# Editing a minibinder against methylated-DNA--[protein]-cysteine S-methyltransferase

The target is methylated-DNA--[protein]-cysteine S-methyltransferase from Methanomicrobia.

Target sequence: MDESETFQEAVLKLVMRIPKGRVTTYGSIATEIKGSVHAARAVGQALARNPRPGVIPCHRVVRSDGDVGGYSRGIAKKIELLRAEGIEIEGRRVKNINEVLFQFSSFSSVETG

Starting binder sequence: MSAEEIIEYGKKNPDSEFYNMLVAKAKSISPEEREEFKRLLDENMPKEDASLYRLLVFGDPPQ

Backbone model:
């Protein structure tokens, strides 16, 4: 058992799971790791320290009100990346965020066939 | 799915499904098989990407 995982590594691992064309929120990541949305600012700080923004898709993390939030490469680049993935953005806000919102384990639907 | 099949998928789709497959596979194989899996990553992905996957999937520090 190796408990060496840092908070930043936990954040980045969750971000790696967000599919192209979907977004999640800082609060959702905070809840998944710490059980509380109060860690959302710390999630933002961890994402600002993302070592590989071309591989780790931190641009897919937005605010719960739809505002795209900050990005280490600038907000214009964040919007460009999201639009390239088919996400509609008006101004600085994800249009219809609920249609593209990705939930980790507690919200995922199970297909019954 | 074999390690080789997962990596070939990831070369075409280097995104969340690839990462999820890497994690699931790594958990199911022996330490010796993990070393071969790491070698396949190194051989088939750009070095910076392979280093990241090794860190996040196996806990290996970057070289």
């Amino acid at each position: 058992m190796d408990e060496s995982e840092t908070f930043q590594e936990a954040v980045l691992k969750l971000v790696m799971r967000i599919p192209k064309g979907r977004v999640t929120t800082y609060g959702s990541i905070a809840t998944e790791i710490k059980g509380s949305v109060h860690a959302a600012r710390a999630v933002g700080q961890a994402l600002a320290r993302n070592p590989r923004p071309g591989v780790i898709p931190c641009h897919r993390v937005v605010r719960s009100d739809g505002d795209v939030g900050g990005y280490s490469r600038g907000i214009a680049k964040k919007i460009e990346l999201l639009r390239a993935e088919g996400i509609e953005i008006e101004g600085r806000r994800v249009k219809n965020i609920n249609e593209v919102l990705f939930q980790f384990s507690s919200f995922s639907s199970v297909e019954t066939g | 799915m074999s390690a080789e099949e997962i990596i070939e998928y990831g070369k075409k789709n280097p995104d969340s499904e690839f990462y999820n497959m890497l994690v699931a596979k790594a958990k199911s194989i022996s330490p010796e098989e993990r070393e071969e899996f790491k070698r396949l990553l190194d051989e088939n992905m750009p070095k910076e990407d392979a280093s990241l996957y090794r860190l996040l999937v196996f806990g290996d520090p970057p070289q």

All structures and binding outcomes here are computed predictions, not measurements.

## 1. L52V

In the L52V variant, predicted recognition of the target is better than in the starting design. Binder position 52 lies in helix 4, and valine there touches the same target residues as leucine: R52, V55 and I56. Binder D49 also gains a contact with target V55. The shorter side chain may let the helix settle more closely against this patch. L52V is carried forward in the parent sequence.

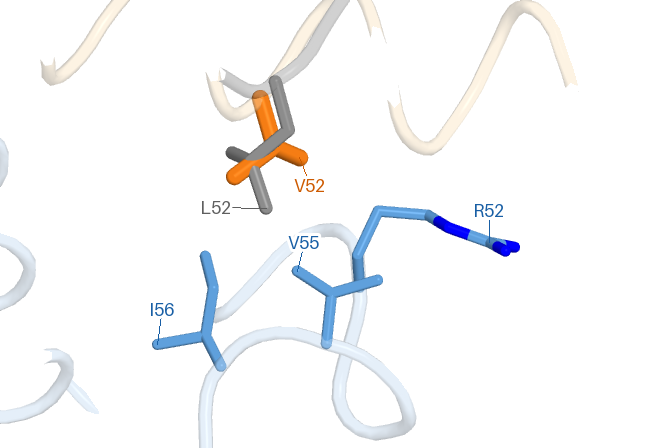
L52V with target R52, V55 and I56, showing the old side chain in gray, the new one in orange and target residues in blue. Dashes in these pictures mark polar contacts in a single prediction; the text goes by what most predictions agree on, which may be fewer bonds.

## 2. D15E

The D15E variant is predicted to bind less strongly than the parent sequence. From a binder loop, D15 forms a salt bridge with target R60 and a hydrogen bond to the backbone of target K20. Glutamate keeps the salt bridge but loses the hydrogen bond. Its extra methylene seems to put the carboxylate where it cannot serve both partners, so D15 stays.

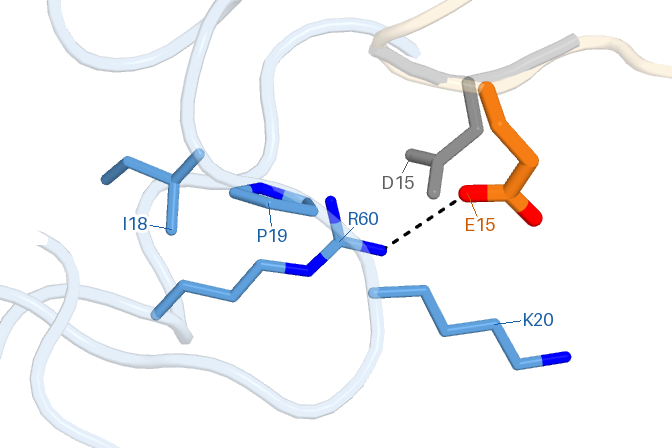
D15E with target I18, P19, K20 and R60.

## 3. N20Y

For N20Y, the predicted result is a loss in binding relative to the parent sequence. N20, in binder helix 2, only grazes target R17, and tyrosine finds no lasting partner on the target. Binder L56 picks up target I56, yet the design still falls behind. The ring may be awkward to accommodate at this edge of the interface, and the edit is dropped.

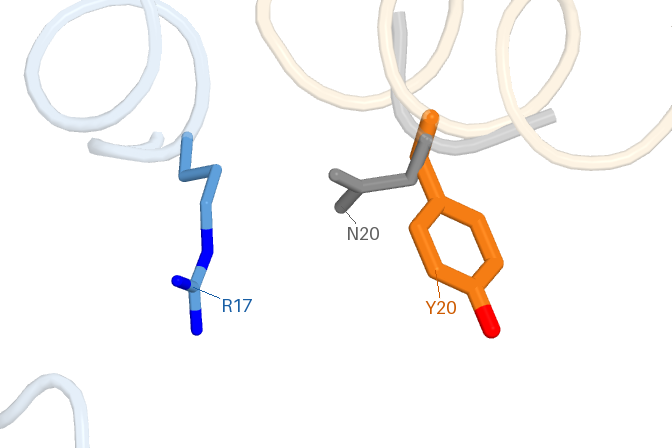
N20Y beside target R17.

## 4. D15R

With D15R, predicted recognition is far poorer than with the parent sequence. Arginine gives up both the salt bridge to target R60 and the hydrogen bond to the target K20 backbone, resting against target V55 instead. The salt bridge between binder D49 and target R52 also disappears. A positive charge near target R60 plausibly turns attraction into repulsion. The edit is not kept.

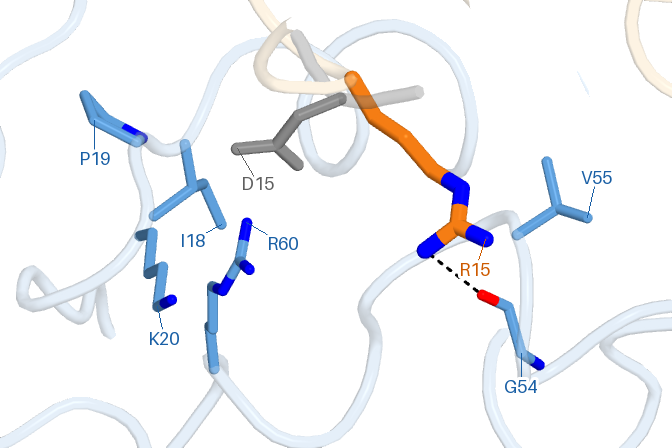
D15R with target I18, P19, K20, G54, V55 and R60.

## 5. E48K

The E48K variant is expected to bind about as strongly as the parent sequence. In binder helix 4, E48 lies against target R52 without forming a salt bridge, and lysine makes the same contact. Tolerance of a charge reversal next to an arginine suggests that this contact depends little on charge. The parent sequence keeps E48.

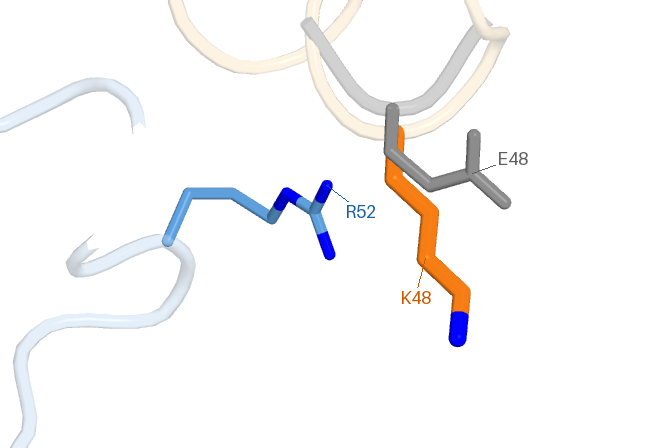
E48K beside target R52.

## 6. Y19R

For Y19R, the computed result is a large loss in binding relative to the parent sequence. Y19, in binder helix 2, rests on target M16 and R17, whereas the arginine design has no reliable binding arrangement. An aromatic face suits both methionine and the flat end of an arginine, and losing it is a likely cause. Added positive charge near target R17 may contribute. Y19 stays.

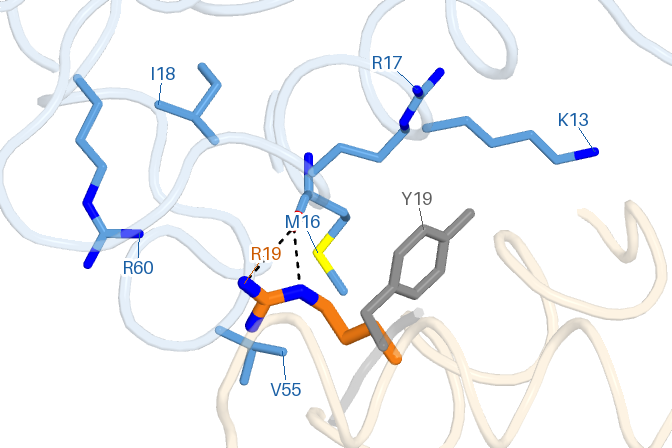
Y19R with target K13, M16, R17, I18, V55 and R60.

## 7. V52W

In the V52W variant, predicted recognition is poorer than in the parent sequence. Tryptophan keeps target R52 and I56 and reaches target L12 and P51, but loses target V55. Binder D15 also gains packing against target K20. Despite the wider reach, the order here is valine ahead of both leucine and tryptophan, which suggests that a compact side chain fits best. V52 is retained.

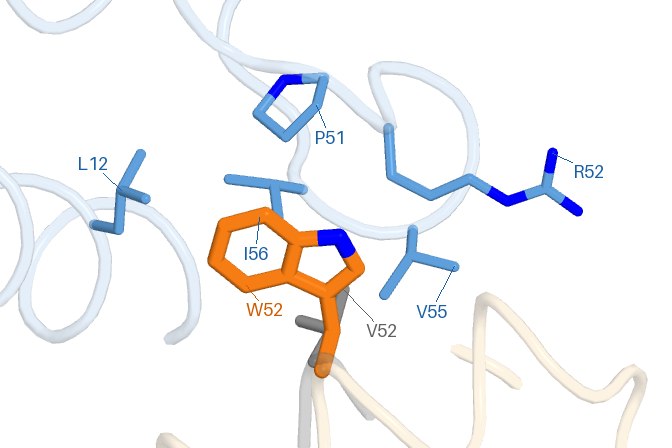
V52W with target L12, P51, R52, V55 and I56.

## 8. L56I

The L56I variant is predicted to bind far less strongly than the parent sequence. In the parent, L56 of binder helix 4 nestles against target L12, K13 and M16. With isoleucine, the binder can no longer be placed with confidence. The two side chains are alike in size and hydrophobicity, so shape is the likely issue: isoleucine branches nearer the backbone and may not fit the same space. L56 stays.

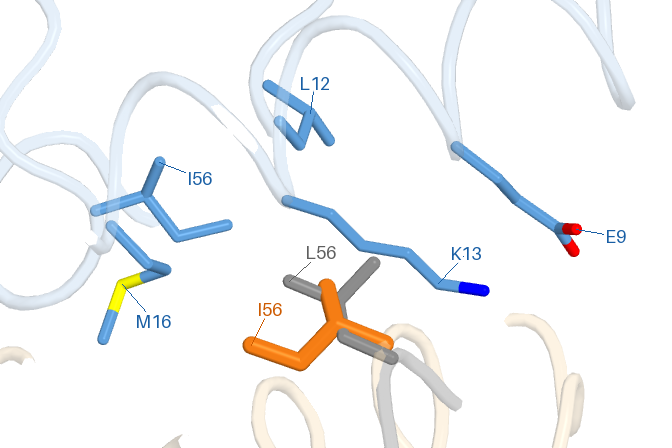
L56I with target E9, L12, K13, M16 and I56.

## 9. S16D

Predicted binding for S16D shows a large loss relative to the parent sequence. S16, in binder helix 2, sits against target R17. Aspartate might seem a natural partner for that arginine, but the design yields no dependable model of the complex. The spot may suit a small neutral side chain better than a carboxylate beside binder D15, though no new contacts are available to confirm this. The edit is dropped.

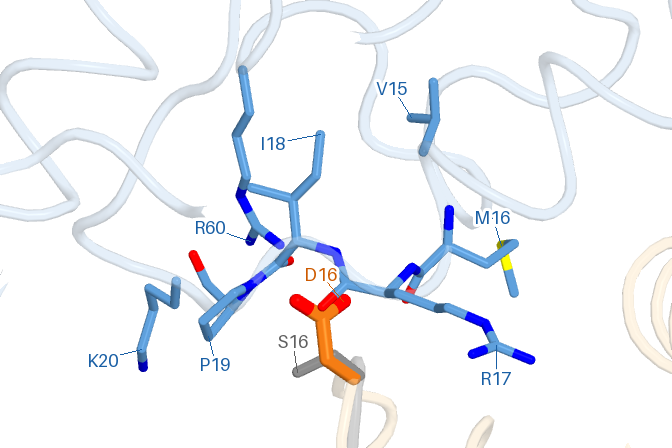
S16D laid onto the earlier design's pose, with target V15, M16, R17, I18, P19, K20 and R60.

## 10. E48N

In the E48N variant, predicted recognition is essentially intact relative to the parent sequence. Asparagine touches target R52 as glutamate does, while the salt bridge from binder D49 to that arginine is lost at no evident cost. Acidic, basic and neutral residues thus perform similarly at binder position 48, and the neighboring salt bridge looks dispensable. The parent sequence is unchanged.

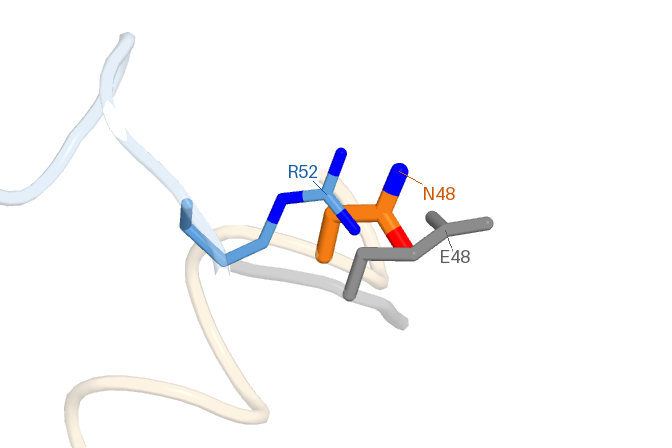
E48N beside target R52.

## 11. Y19V

The Y19V variant is expected to bind much less strongly than the parent sequence. The tyrosine ring that covers target M16 and R17 is gone, and the binder's placement becomes uncertain. Valine carries no charge, so repulsion cannot account for both this result and Y19R. Loss of the broad aromatic surface fits both, and Y19 is retained.

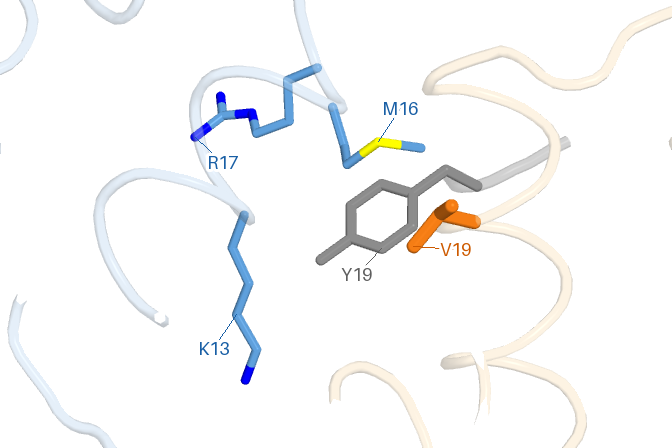
Y19V with target K13, M16 and R17.

## 12. N20H

For N20H, the predicted result is a loss in binding relative to the parent sequence. Histidine turns asparagine's glancing contact with target R17 into real packing, so the contacts alone do not explain the decline. Both rings tried at binder position 20 do worse, whether or not they engage the target, hinting that the smaller amide is easier to accommodate. N20 stays.

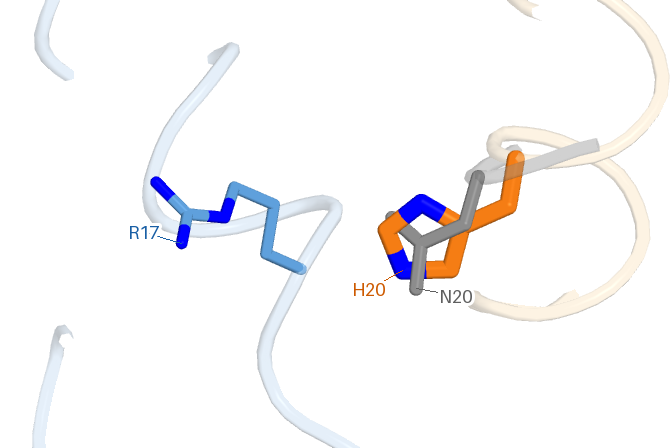
N20H beside target R17.

## 13. Y19M

With Y19M, predicted recognition is far poorer than with the parent sequence. Methionine replaces the ring lying on target M16 and R17 with a flexible hydrophobic chain, and no trustworthy bound structure emerges. Together with arginine and valine, this suggests that neither length nor hydrophobicity can stand in for tyrosine's flat face. The edit is not kept.

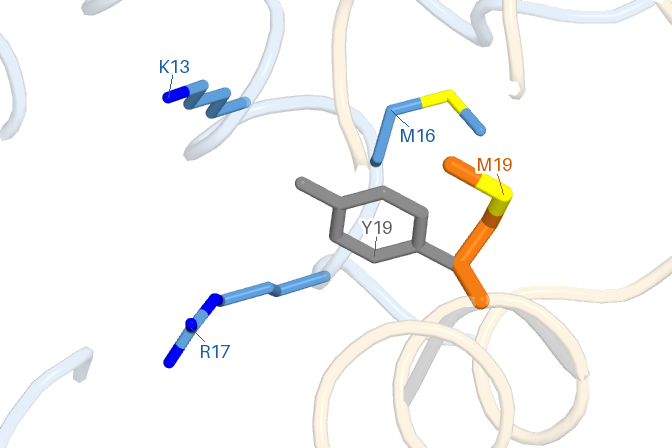
Y19M laid onto the earlier design's pose, with target K13, M16 and R17.

## 14. L55W

The L55W variant is predicted to bind more strongly than the parent sequence. L55, in binder helix 4, touches only target E9. Tryptophan keeps that contact, adds a hydrogen bond to E9 and extends onto target L12 and P51. The indole seems well matched to this mixed surface, offering an NH to the glutamate and a broad face to the nonpolar residues. Tryptophan at binder position 52 also reaches L12 and P51, but from position 55 it does so with V52 still in place. L55W joins L52V in the parent sequence.

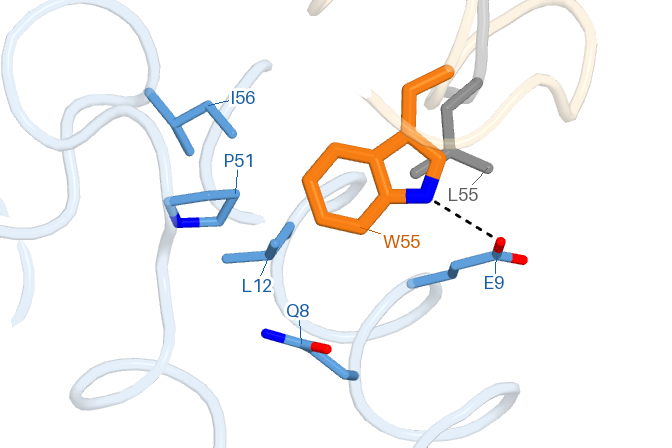
L55W with target Q8, E9, L12, P51 and I56.

## 15. S16I

For S16I, the computed result is a large loss in binding relative to the new parent sequence. Serine fits against target R17, while the isoleucine design has no well-defined position on the target. Since aspartate has a similar effect, charge is unlikely to be the whole explanation. Both replacements may crowd the target or disturb this part of binder helix 2. S16 stays.

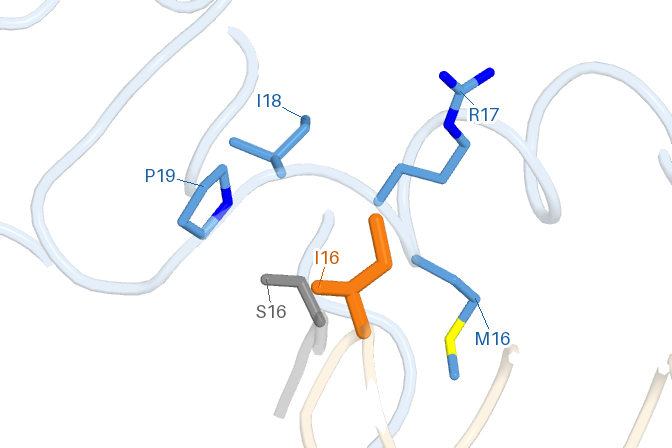
S16I with target M16, R17, I18 and P19.

## 16. D15P

In the D15P variant, predicted recognition is far poorer than in the parent sequence. Proline loses the links to target R60 and the target K20 backbone and makes no persistent contact in their place. It may also constrain the binder loop. Across the edits here, losing one polar interaction is costly and losing both is much more so. D15 is retained.

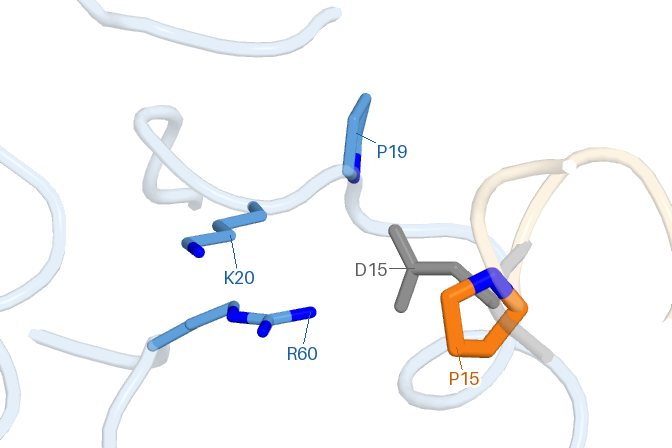
D15P with target P19, K20 and R60.

## 17. D49M

The D49M variant is expected to bind more strongly than the parent sequence. In the current parent, D49 of binder helix 4 touches target V55 and no longer shows its earlier salt bridge to target R52. Methionine has the same partner, so the gain likely reflects the quality of the contact: a nonpolar chain suits valine better than a carboxylate does. D49M is carried forward with L52V and L55W.

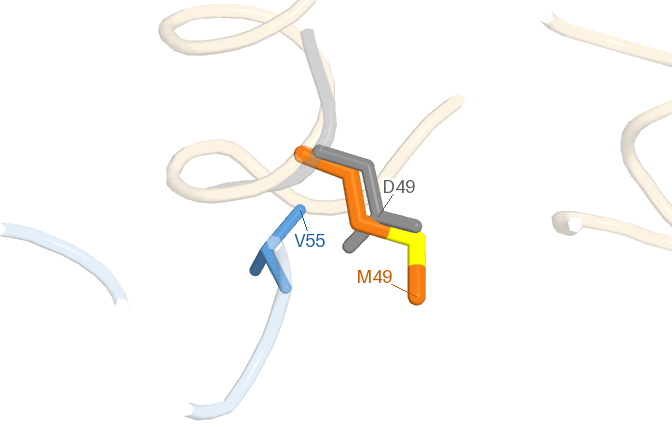
D49M beside target V55.

## 18. S16Y

For S16Y, the predicted result is a loss in binding relative to the parent sequence. Tyrosine keeps the contact with target R17 and adds target P19, so the contacts offer no clear reason for the drop. The penalty is milder than with aspartate or isoleucine, which argues against a simple size limit. The ring's extra packing may partly offset the loss of serine's fit. S16 stays.

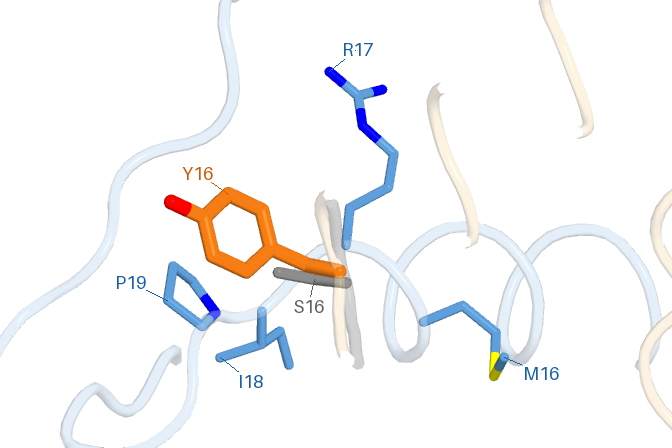
S16Y with target M16, R17, I18 and P19.

## The final design and what the target favors

The best design overall is D49M/L52V/L55W, with all its edits in helix 4. It is predicted to bind far better than the starting design, and its interface is modelled with confidence.

Final binder sequence: MSAEEIIEYGKKNPDSEFYNMLVAKAKSISPEEREEFKRLLDENMPKEMASVYRWLVFGDPPQ

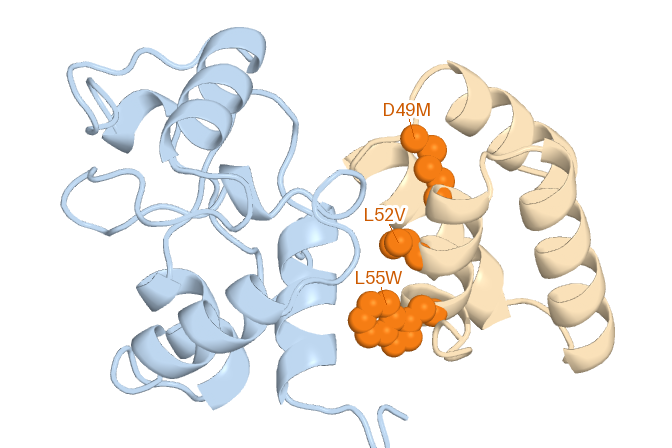
The final complex, with the target in pale blue, the binder in pale orange and the side chains that differ from the start as orange spheres.

On binder helix 4, the predictions favor nonpolar side chains matched closely to the target's shape. They prefer methionine at 49 against target V55, and compact valine at 52 against target M16, R52, V55 and I56. Position 55 benefits from tryptophan, which hydrogen-bonds to target E9 and covers target L12 and P51. Position 56 favors leucine against target L12, K13, M16 and I56. Binder Y53 also touches target M16 but is untested, while binder position 48 tolerates glutamate, lysine or asparagine.

In the binder's loop and helix 2, the predictions favor the starting residues: aspartate at 15 to link target R60 and the K20 backbone, serine at 16 against target R17, tyrosine at 19 over target M16 and R17, and asparagine at 20.

They argue against lengthening or removing the acid at binder position 15, replacing serine at 16, giving up the ring at 19, adding rings at 20 or 52, and using isoleucine at 56. Even conservative edits can be costly on this surface, and extra contacts do not by themselves improve predicted binding.